# A helical minibinder against hydroxyquinol 1,2-dioxygenase

A phenylalanine stood out from a β-sheet of the target, hydroxyquinol 1,2-dioxygenase from Acinetobacter, amid aliphatic side chains and glutamines. The starting design, an 83-residue minibinder, laid its second and third helices over this surface. All structures and outcomes described here were computed, not measured.

Target sequence (possibly one domain of the protein): MTAYTTKFGSLKDYEKGSIQIVQGEATNYAFSNVFEVAEHATAYDKIVVGLNQKYVIETVRAEGQSVWYTASHDEFVVVMDGEVRVDFLKLKSTVNVEIEGTQLAGELPDGTPMGYVVLKKGHQAILPAGSAYRFEANDPSVLLIQTIKGPLSLEKWSEICLK

Starting design: HISLSESLSGLEKEFEKLEEKAKKGEVSNAELFFFMFPLMDFFQRLFIDPDEDGLSDEEFDDLFDRAQDLMNDFVDLFSEVNR

The predicted pose of the binder on its target:
């Protein structure tokens, strides 16, 4: 039986974006320079930059208005840089529980307004299950979103780890 | 079964260790991520299921203010290391 060991390097030991995957279990841990990844990504692409046994962390460059998202479970967002408005709707329809992670909620989700929050660097919000939410940023901003890996999660390990 | 108060105190102590290592240029991105996961988990516990601890409004506000200060400090540290 192979023992699993998490191996890490300092930023000095790994060039930008280096990740060492624990032997035998690629889903245990990963990380990268979240700001650099967000800068080079398309706005609102949800790029996986970390995992633990339960969740993924996605980095997102927020710029302009996103589409509406939803999930059948709670999600968590923190602003790493910039300022982002998040609008919320309480959906009238049940969110598809067969899909894990973030889903598209549609162009005009059928729901009632739940208000909004303005998040600045270091601020966070719960993105409640059964709600739809939409981001808006006047200036490019960087979000980290903790969620379950799903169809919108972009795994680009070969692109962000090879540098 | 660890209370919210005990959990936050533990996070505060762990962050002090990270800060000390950062002053020496010895903190890694991996260490930052390993601190971030439980910090994010704490916020989810605080917002989603605070009733388990039976907090007064004042106790809740104290935990929230401390956790927010900790997150602000952590995001600043994360940004500094990754600049």
């Amino acid at each position: 039986m192979t023992a699993y060991t998490t191996k890490f390097g300092s930023l000095k030991d790994y060039e930008k974006g280096s990740i060492q995957i624990v032997q035998g279990e690629a889903t245990n841990y990963a990380f990268s320079n979240v700001f650099e990844v967000a800068e080079h990504a398309t706005a609102y692409d949800k790029i996986v930059v970390g995992l633990n046994q339960k969740y993924v962390i996605e980095t997102v460059r927020a710029e302009g208005q996103s589409v509406w998202y939803t999930a059948s479970h709670d999600e968590f967002v923190v602003v790493m840089d910039g300022e982002v408005r998040v609008d919320f709707l309480k959906l009238k329809s049940t969110v598809n529980v067969e899909i894990e992670g973030t889903q598209l909620a549609g162009e005009l989700p059928d729901g009632t307004p739940m208000g909004y929050v303005v998040l600045k660097k270091g601020h966070q919000a719960i993105l409640p299950a059964g709600s739809a939410y939409r981001f808006e940023a006047n200036d490019p901003s960087v979000l980290l979103i903790q969620t379950i890996k799903g169809p919108l999660s972009l795994e680009k390990w070969s692109e962000i780890c090879l540098k | 079964h660890i209370s919210l108060s005990e959990s936050l105190s533990g996070l505060e102590k762990e962050f002090e260790k990270l800060e000390e290592k950062a002053k020496k240029g010895e903190v890694s991105n991996a260490e930052l991520f390993f601190f971030m996961f439980p910090l994010m988990d704490f916020f989810q516990r605080l917002f989603i299921d605070p009733d388990e601890d039976g907090l007064s409004d004042e106790e809740f506000d104290d935990l929230f203010d401390r956790a927010q200060d900790l997150m602000n400090d952590f995001v600043d540290l994360f940004s500094e290391v990754n600049r």

That phenylalanine, target F76, met binder M40, F43, Q44 and M71. Each variant was built on the current lead, initially the starting design, and compared with it.

## Contacts along both helices

S79D left computed binding about level. The binder's serine had rested against target F35, whereas the aspartate formed a salt bridge with target K121. Binder D76 already paired with that lysine, so a second acid may have added little.

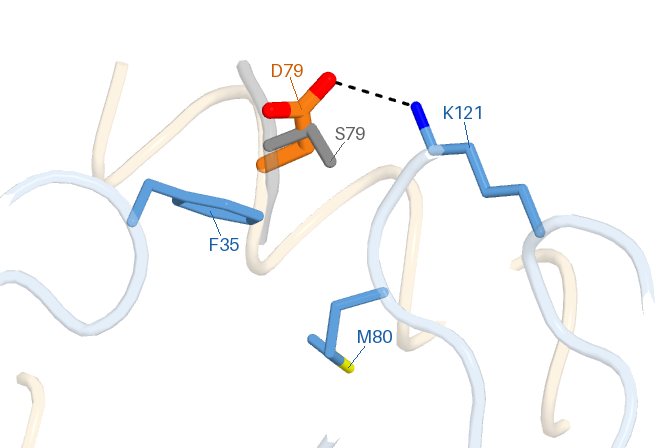
Binder S79D near target F35, M80 and K121, with the old side chain gray, the new one orange and target residues blue. Dashes in these pictures mark polar contacts in a single prediction; only those that persist from model to model count as bonds in the text.

F34M with M71F was expected to be a far weaker binder. Binder F34 had lain against target T6, F8 and Y29, and M71 against target F76, V78 and G122. The variant could not be placed reliably, leaving no contacts to show which change was responsible.

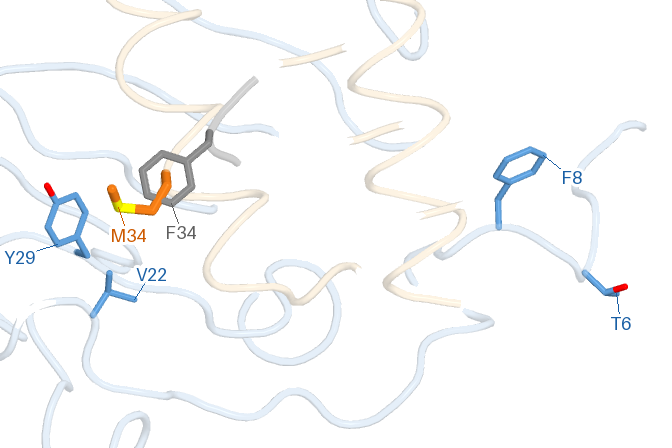
Binder F34M, with target T6, F8, V22 and Y29.

M36N underperformed in silico. The methionine had reached target I57 and L144, which the asparagine only grazed. A short polar amide was probably a poor partner for these hydrophobic strand residues.

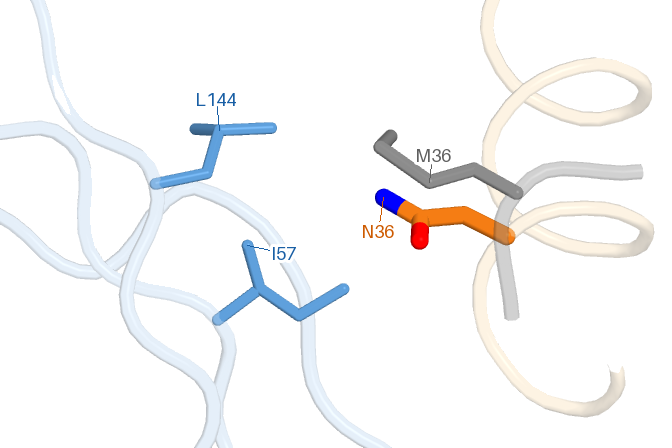
Binder M36N beside target I57 and L144.

## Around target F31 and V34

With F33Y, computed binding hardly moved. Binder F33 had contacted target F31, V34 and I57. Tyrosine kept F31 and I57, exchanged V34 for V49 and hydrogen-bonded to the backbone of target S32, with no evident net benefit.

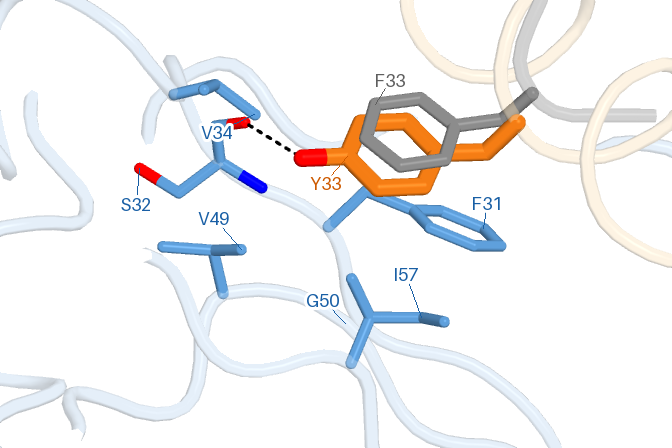
Binder F33Y among target F31, S32, V34, V49 and I57.

N29F with F33L also performed much like the current lead in silico. Binder F29 covered target F31, S32 and V34, where the asparagine had made only glancing contact, while L33 settled against target V49 and I57. Binder M36 and M40 picked up target V78 and L144, respectively, but the extra packing did not improve the prediction.

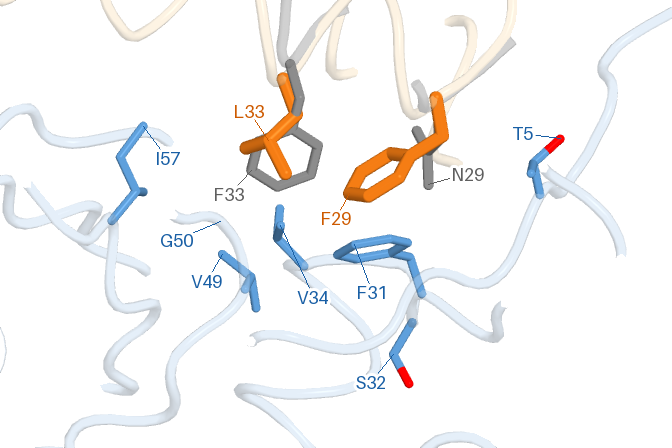
Binder F33L and N29F, with target F31, S32, V34, V49 and I57.

F34L with V75Y was predicted to destabilize the complex severely, and no dependable pose emerged. Binder V75 had fitted against target M80, K121 and G122, where a tyrosine may have been too bulky. Its effect could not be separated from losing the ring at binder position 34.

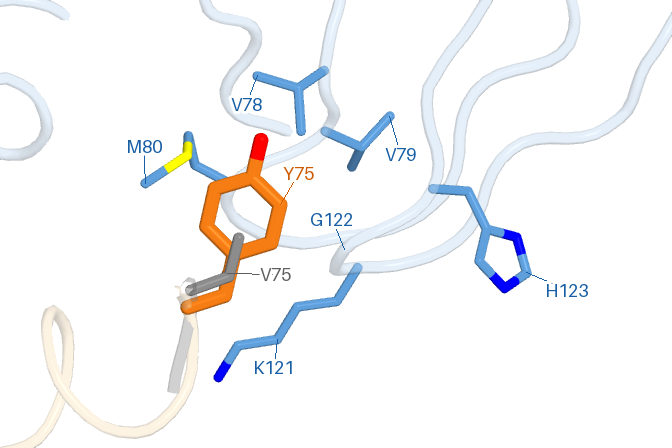
Binder V75Y laid onto the earlier design's pose, near target M80, K121 and G122.

Computed binding went down with F33N. The asparagine retained target F31 but lost V34 and I57. Since tyrosine and leucine had been tolerated, this patch appeared to need a largely nonpolar partner.

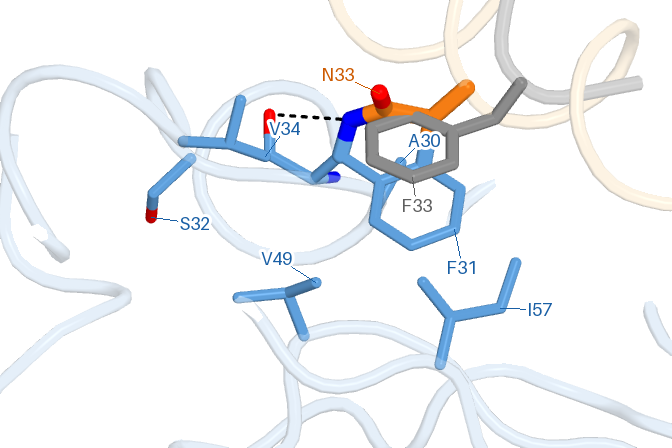
Binder F33N, with target F31, V34 and I57.

## The two ends of helix 2 and its middle

Q44L with I48R outperformed the starting design in silico and became the current lead. Leucine kept the glutamine's contacts with target F76 and I126 and added D74. Binder I48 had touched target D74 and I126, whereas arginine only brushed D74. A greasier side chain over the ring and a positive charge near the acid both made chemical sense, but neither was tested alone.

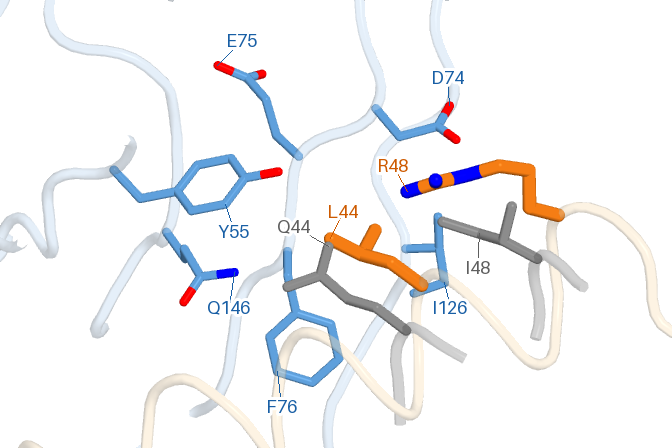
Binder Q44L and I48R near target D74, F76 and I126.

F33I was predicted to stabilize the complex and was carried forward. In the current lead, the ring had pressed against target V34, V49, G50 and I57, which isoleucine touched only lightly. Binder F37 gained target G50 and V56, and binder N29 gained target S32, although M36 lost target L144. The compact, branched side chain may have let its neighbors seat better while keeping the position nonpolar.

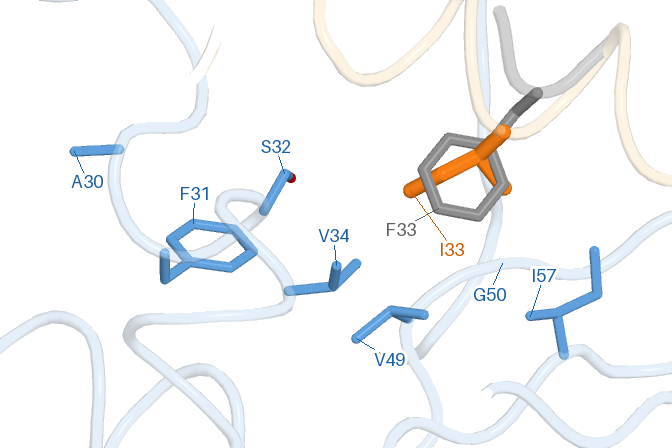
Binder F33I, with target V34, V49, G50 and I57.

F37Y with Q68Y sent computed binding sharply down. Binder F37 had nestled among target G50, L51, N52, Y55, V56 and I57; tyrosine hydrogen-bonded to the G50 and L51 backbone but lost V56. Binder Y68 traded the glutamine's hydrogen bonds to target Q124 and the G122 backbone for one to H123. Either burying a hydroxyl or losing the glutamine's bonds could have been costly.

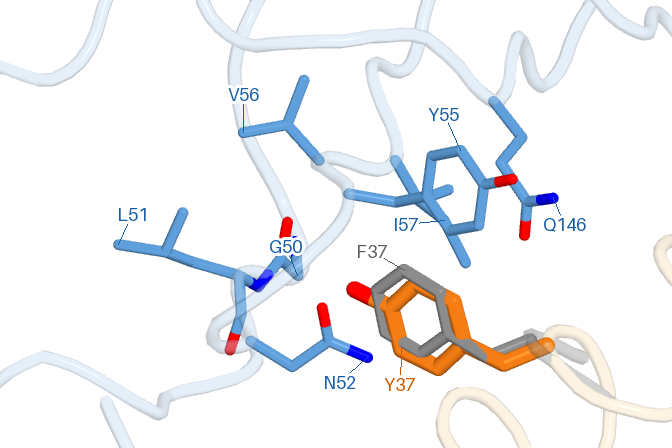
Binder F37Y among target G50, L51, N52, Y55, V56 and I57.

P38G with L44I was expected to be a stronger binder and became the current lead. Neither residue at binder position 38 made lasting contact, and I44 kept target F76 while giving up I126. Elsewhere, binder M36 regained target L144 and binder N82 hydrogen-bonded through the backbone to target N33, while binder F34 and M71 lost target V22 and F76, respectively. Removing a proline may have relaxed helix 2, but the contacts did not settle the cause.

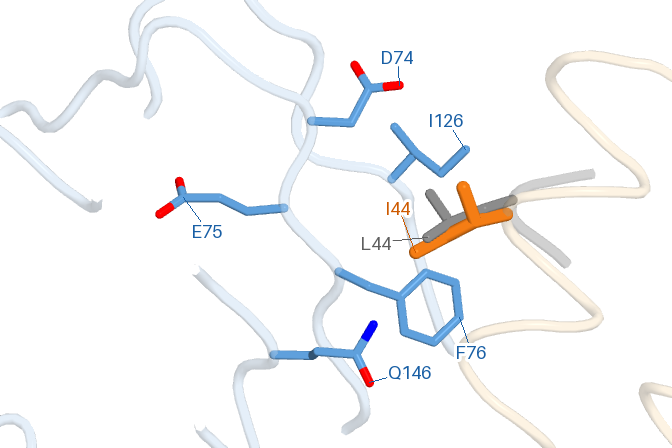
Binder L44I near target D74, F76 and I126.

D41S with S79D underperformed in silico. Binder position 41 stayed clear of the target, and D79 again paired with target K121. S79D alone had been neutral on the starting design, which cast some suspicion on D41S, though the contacts offered no explanation.

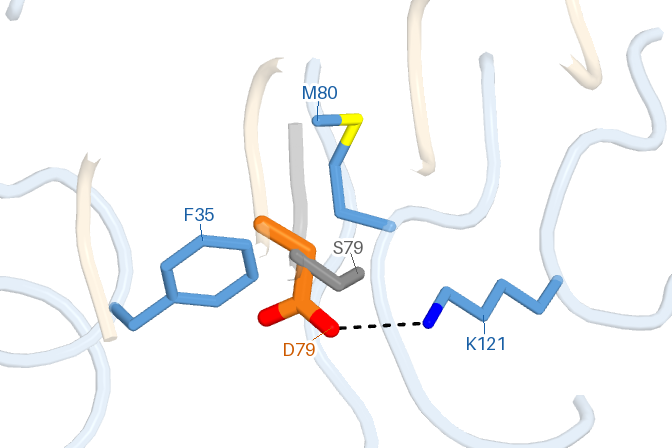
Binder S79D, with target F35, M80 and K121.

F34D with D49H made little difference to computed binding. Binder F34 by then lay against target G17, S18 and I19, and aspartate gave up those contacts; binder loop position 49 had no stable contact before or after. The ring thus seemed dispensable, at least in this lead.

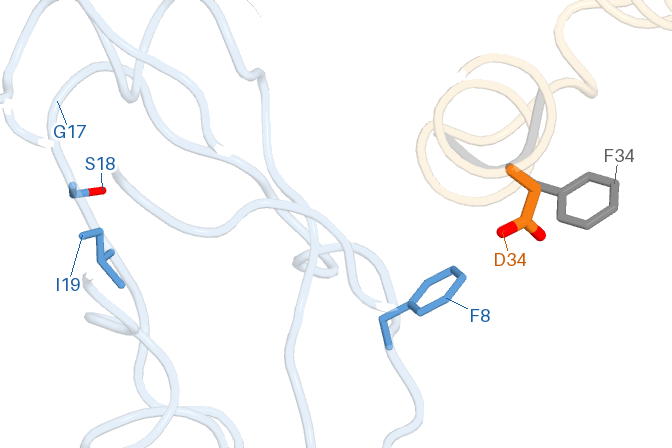
Binder F34D near target F8, G17, S18 and I19.

## The sheet around target F76

F43N with I44V was predicted to destabilize the complex. Both smaller residues still touched target F76. Binder N43 hydrogen-bonded to target Q124, against which the phenylalanine had lain, while binder Q68 lost its own bond to Q124. The variant probably gave up hydrophobic cover merely to swap hydrogen bonds.

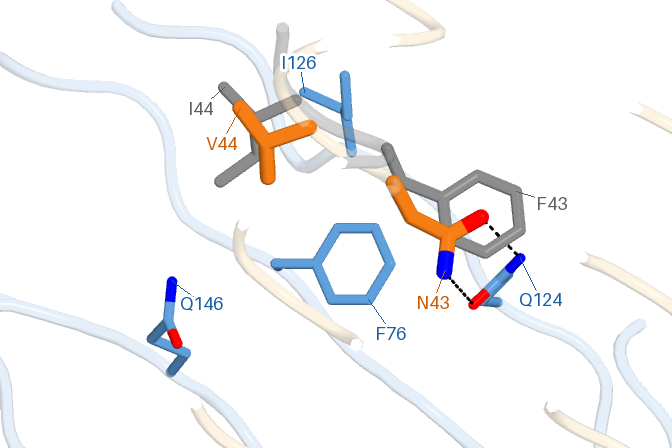
Binder I44V and F43N, with target F76, Q124 and I126.

Computed binding fell steeply with M36Y and M40R. Binder Y36 kept target I57 and V78 but lost M80 and L144. Binder R40 kept target F76 and hydrogen-bonded to Q146, but lost I57, V78 and L144. The binder shifted, pulling F37 off target G50, L51 and Y55. A rigid ring and a charge presumably fitted this hydrophobic floor less well than flexible methionines.

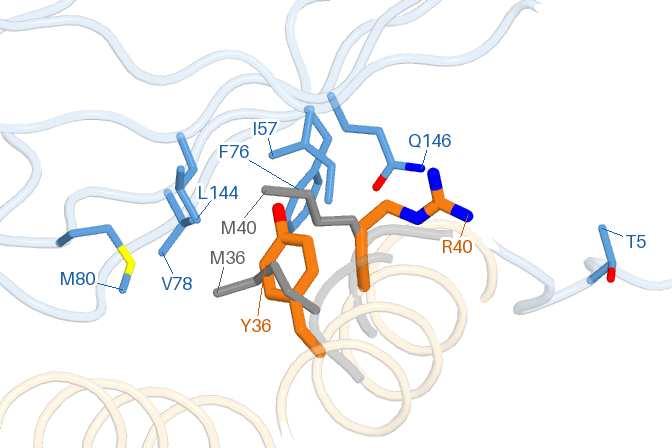
Binder M40R and M36Y over target I57, F76, V78, M80, L144 and Q146.

M36L with D41S was expected to be a weaker binder. Leucine held target I57 but lost V78, M80 and L144, while binder S41 skimmed target Q146. Methionine's reach may have mattered, although D41S had already appeared in another unfavorable pair.

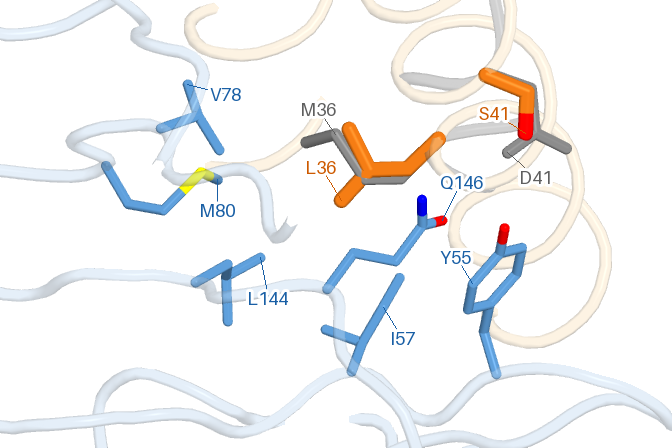
Binder M36L and D41S, with target I57, V78, M80, L144 and Q146.

F43K with I44M underperformed in silico. Lysine still lay against target F76 and Q124, and methionine added I126 to its F76 contact, but the pose moved and binder F37 lost target Q146. As with asparagine, a polar residue at binder position 43 may have been a poor substitute for the ring.

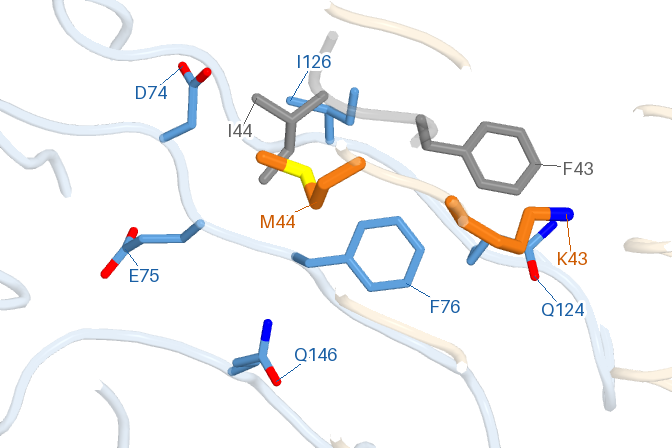
Binder I44M and F43K near target F76, Q124 and I126.

## The interface as a whole

The best design came from the P38G and L44I variant, and differed from the start by F33I, P38G, Q44I and I48R. It was expected to be a far stronger binder than the starting design, with a confidently modelled interface in which binder R48 formed a salt bridge with target D74 and binder I33 touched target I19.

Final design: HISLSESLSGLEKEFEKLEEKAKKGEVSNAELIFFMFGLMDFFIRLFRDPDEDGLSDEEFDDLFDRAQDLMNDFVDLFSEVNR

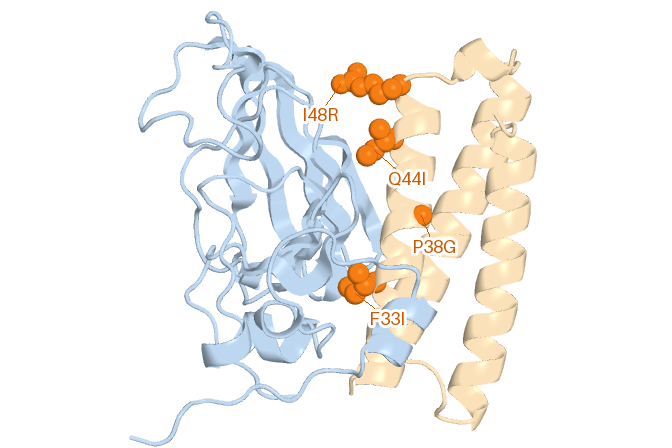
The final complex, with the target pale blue, the binder pale orange and side chains that differ from the start as orange spheres.

The predictions favored a nonpolar face on helix 2. Binder M36 and M40 supplied long, flexible side chains over target I57, V78 and L144, F37 lay along target G50 to I57, and F43 and I44 covered target F76. Binder position 33 did best with isoleucine, while position 34 appeared permissive. Around this core, the favored design had R48 facing target D74, Q68 bonded to target G122 and Q124, a small V75 against target M80, and D76 paired with target K121.

The predictions disfavored asparagine at binder positions 33 and 36. On the weaker evidence of paired changes, they also argued against polar residues at 40 and 43, replacing D41 with serine, and new aromatics at 68, 71 and 75. Added hydrogen bonds or salt bridges did not by themselves raise computed binding, so preserving the hydrophobic fit came first.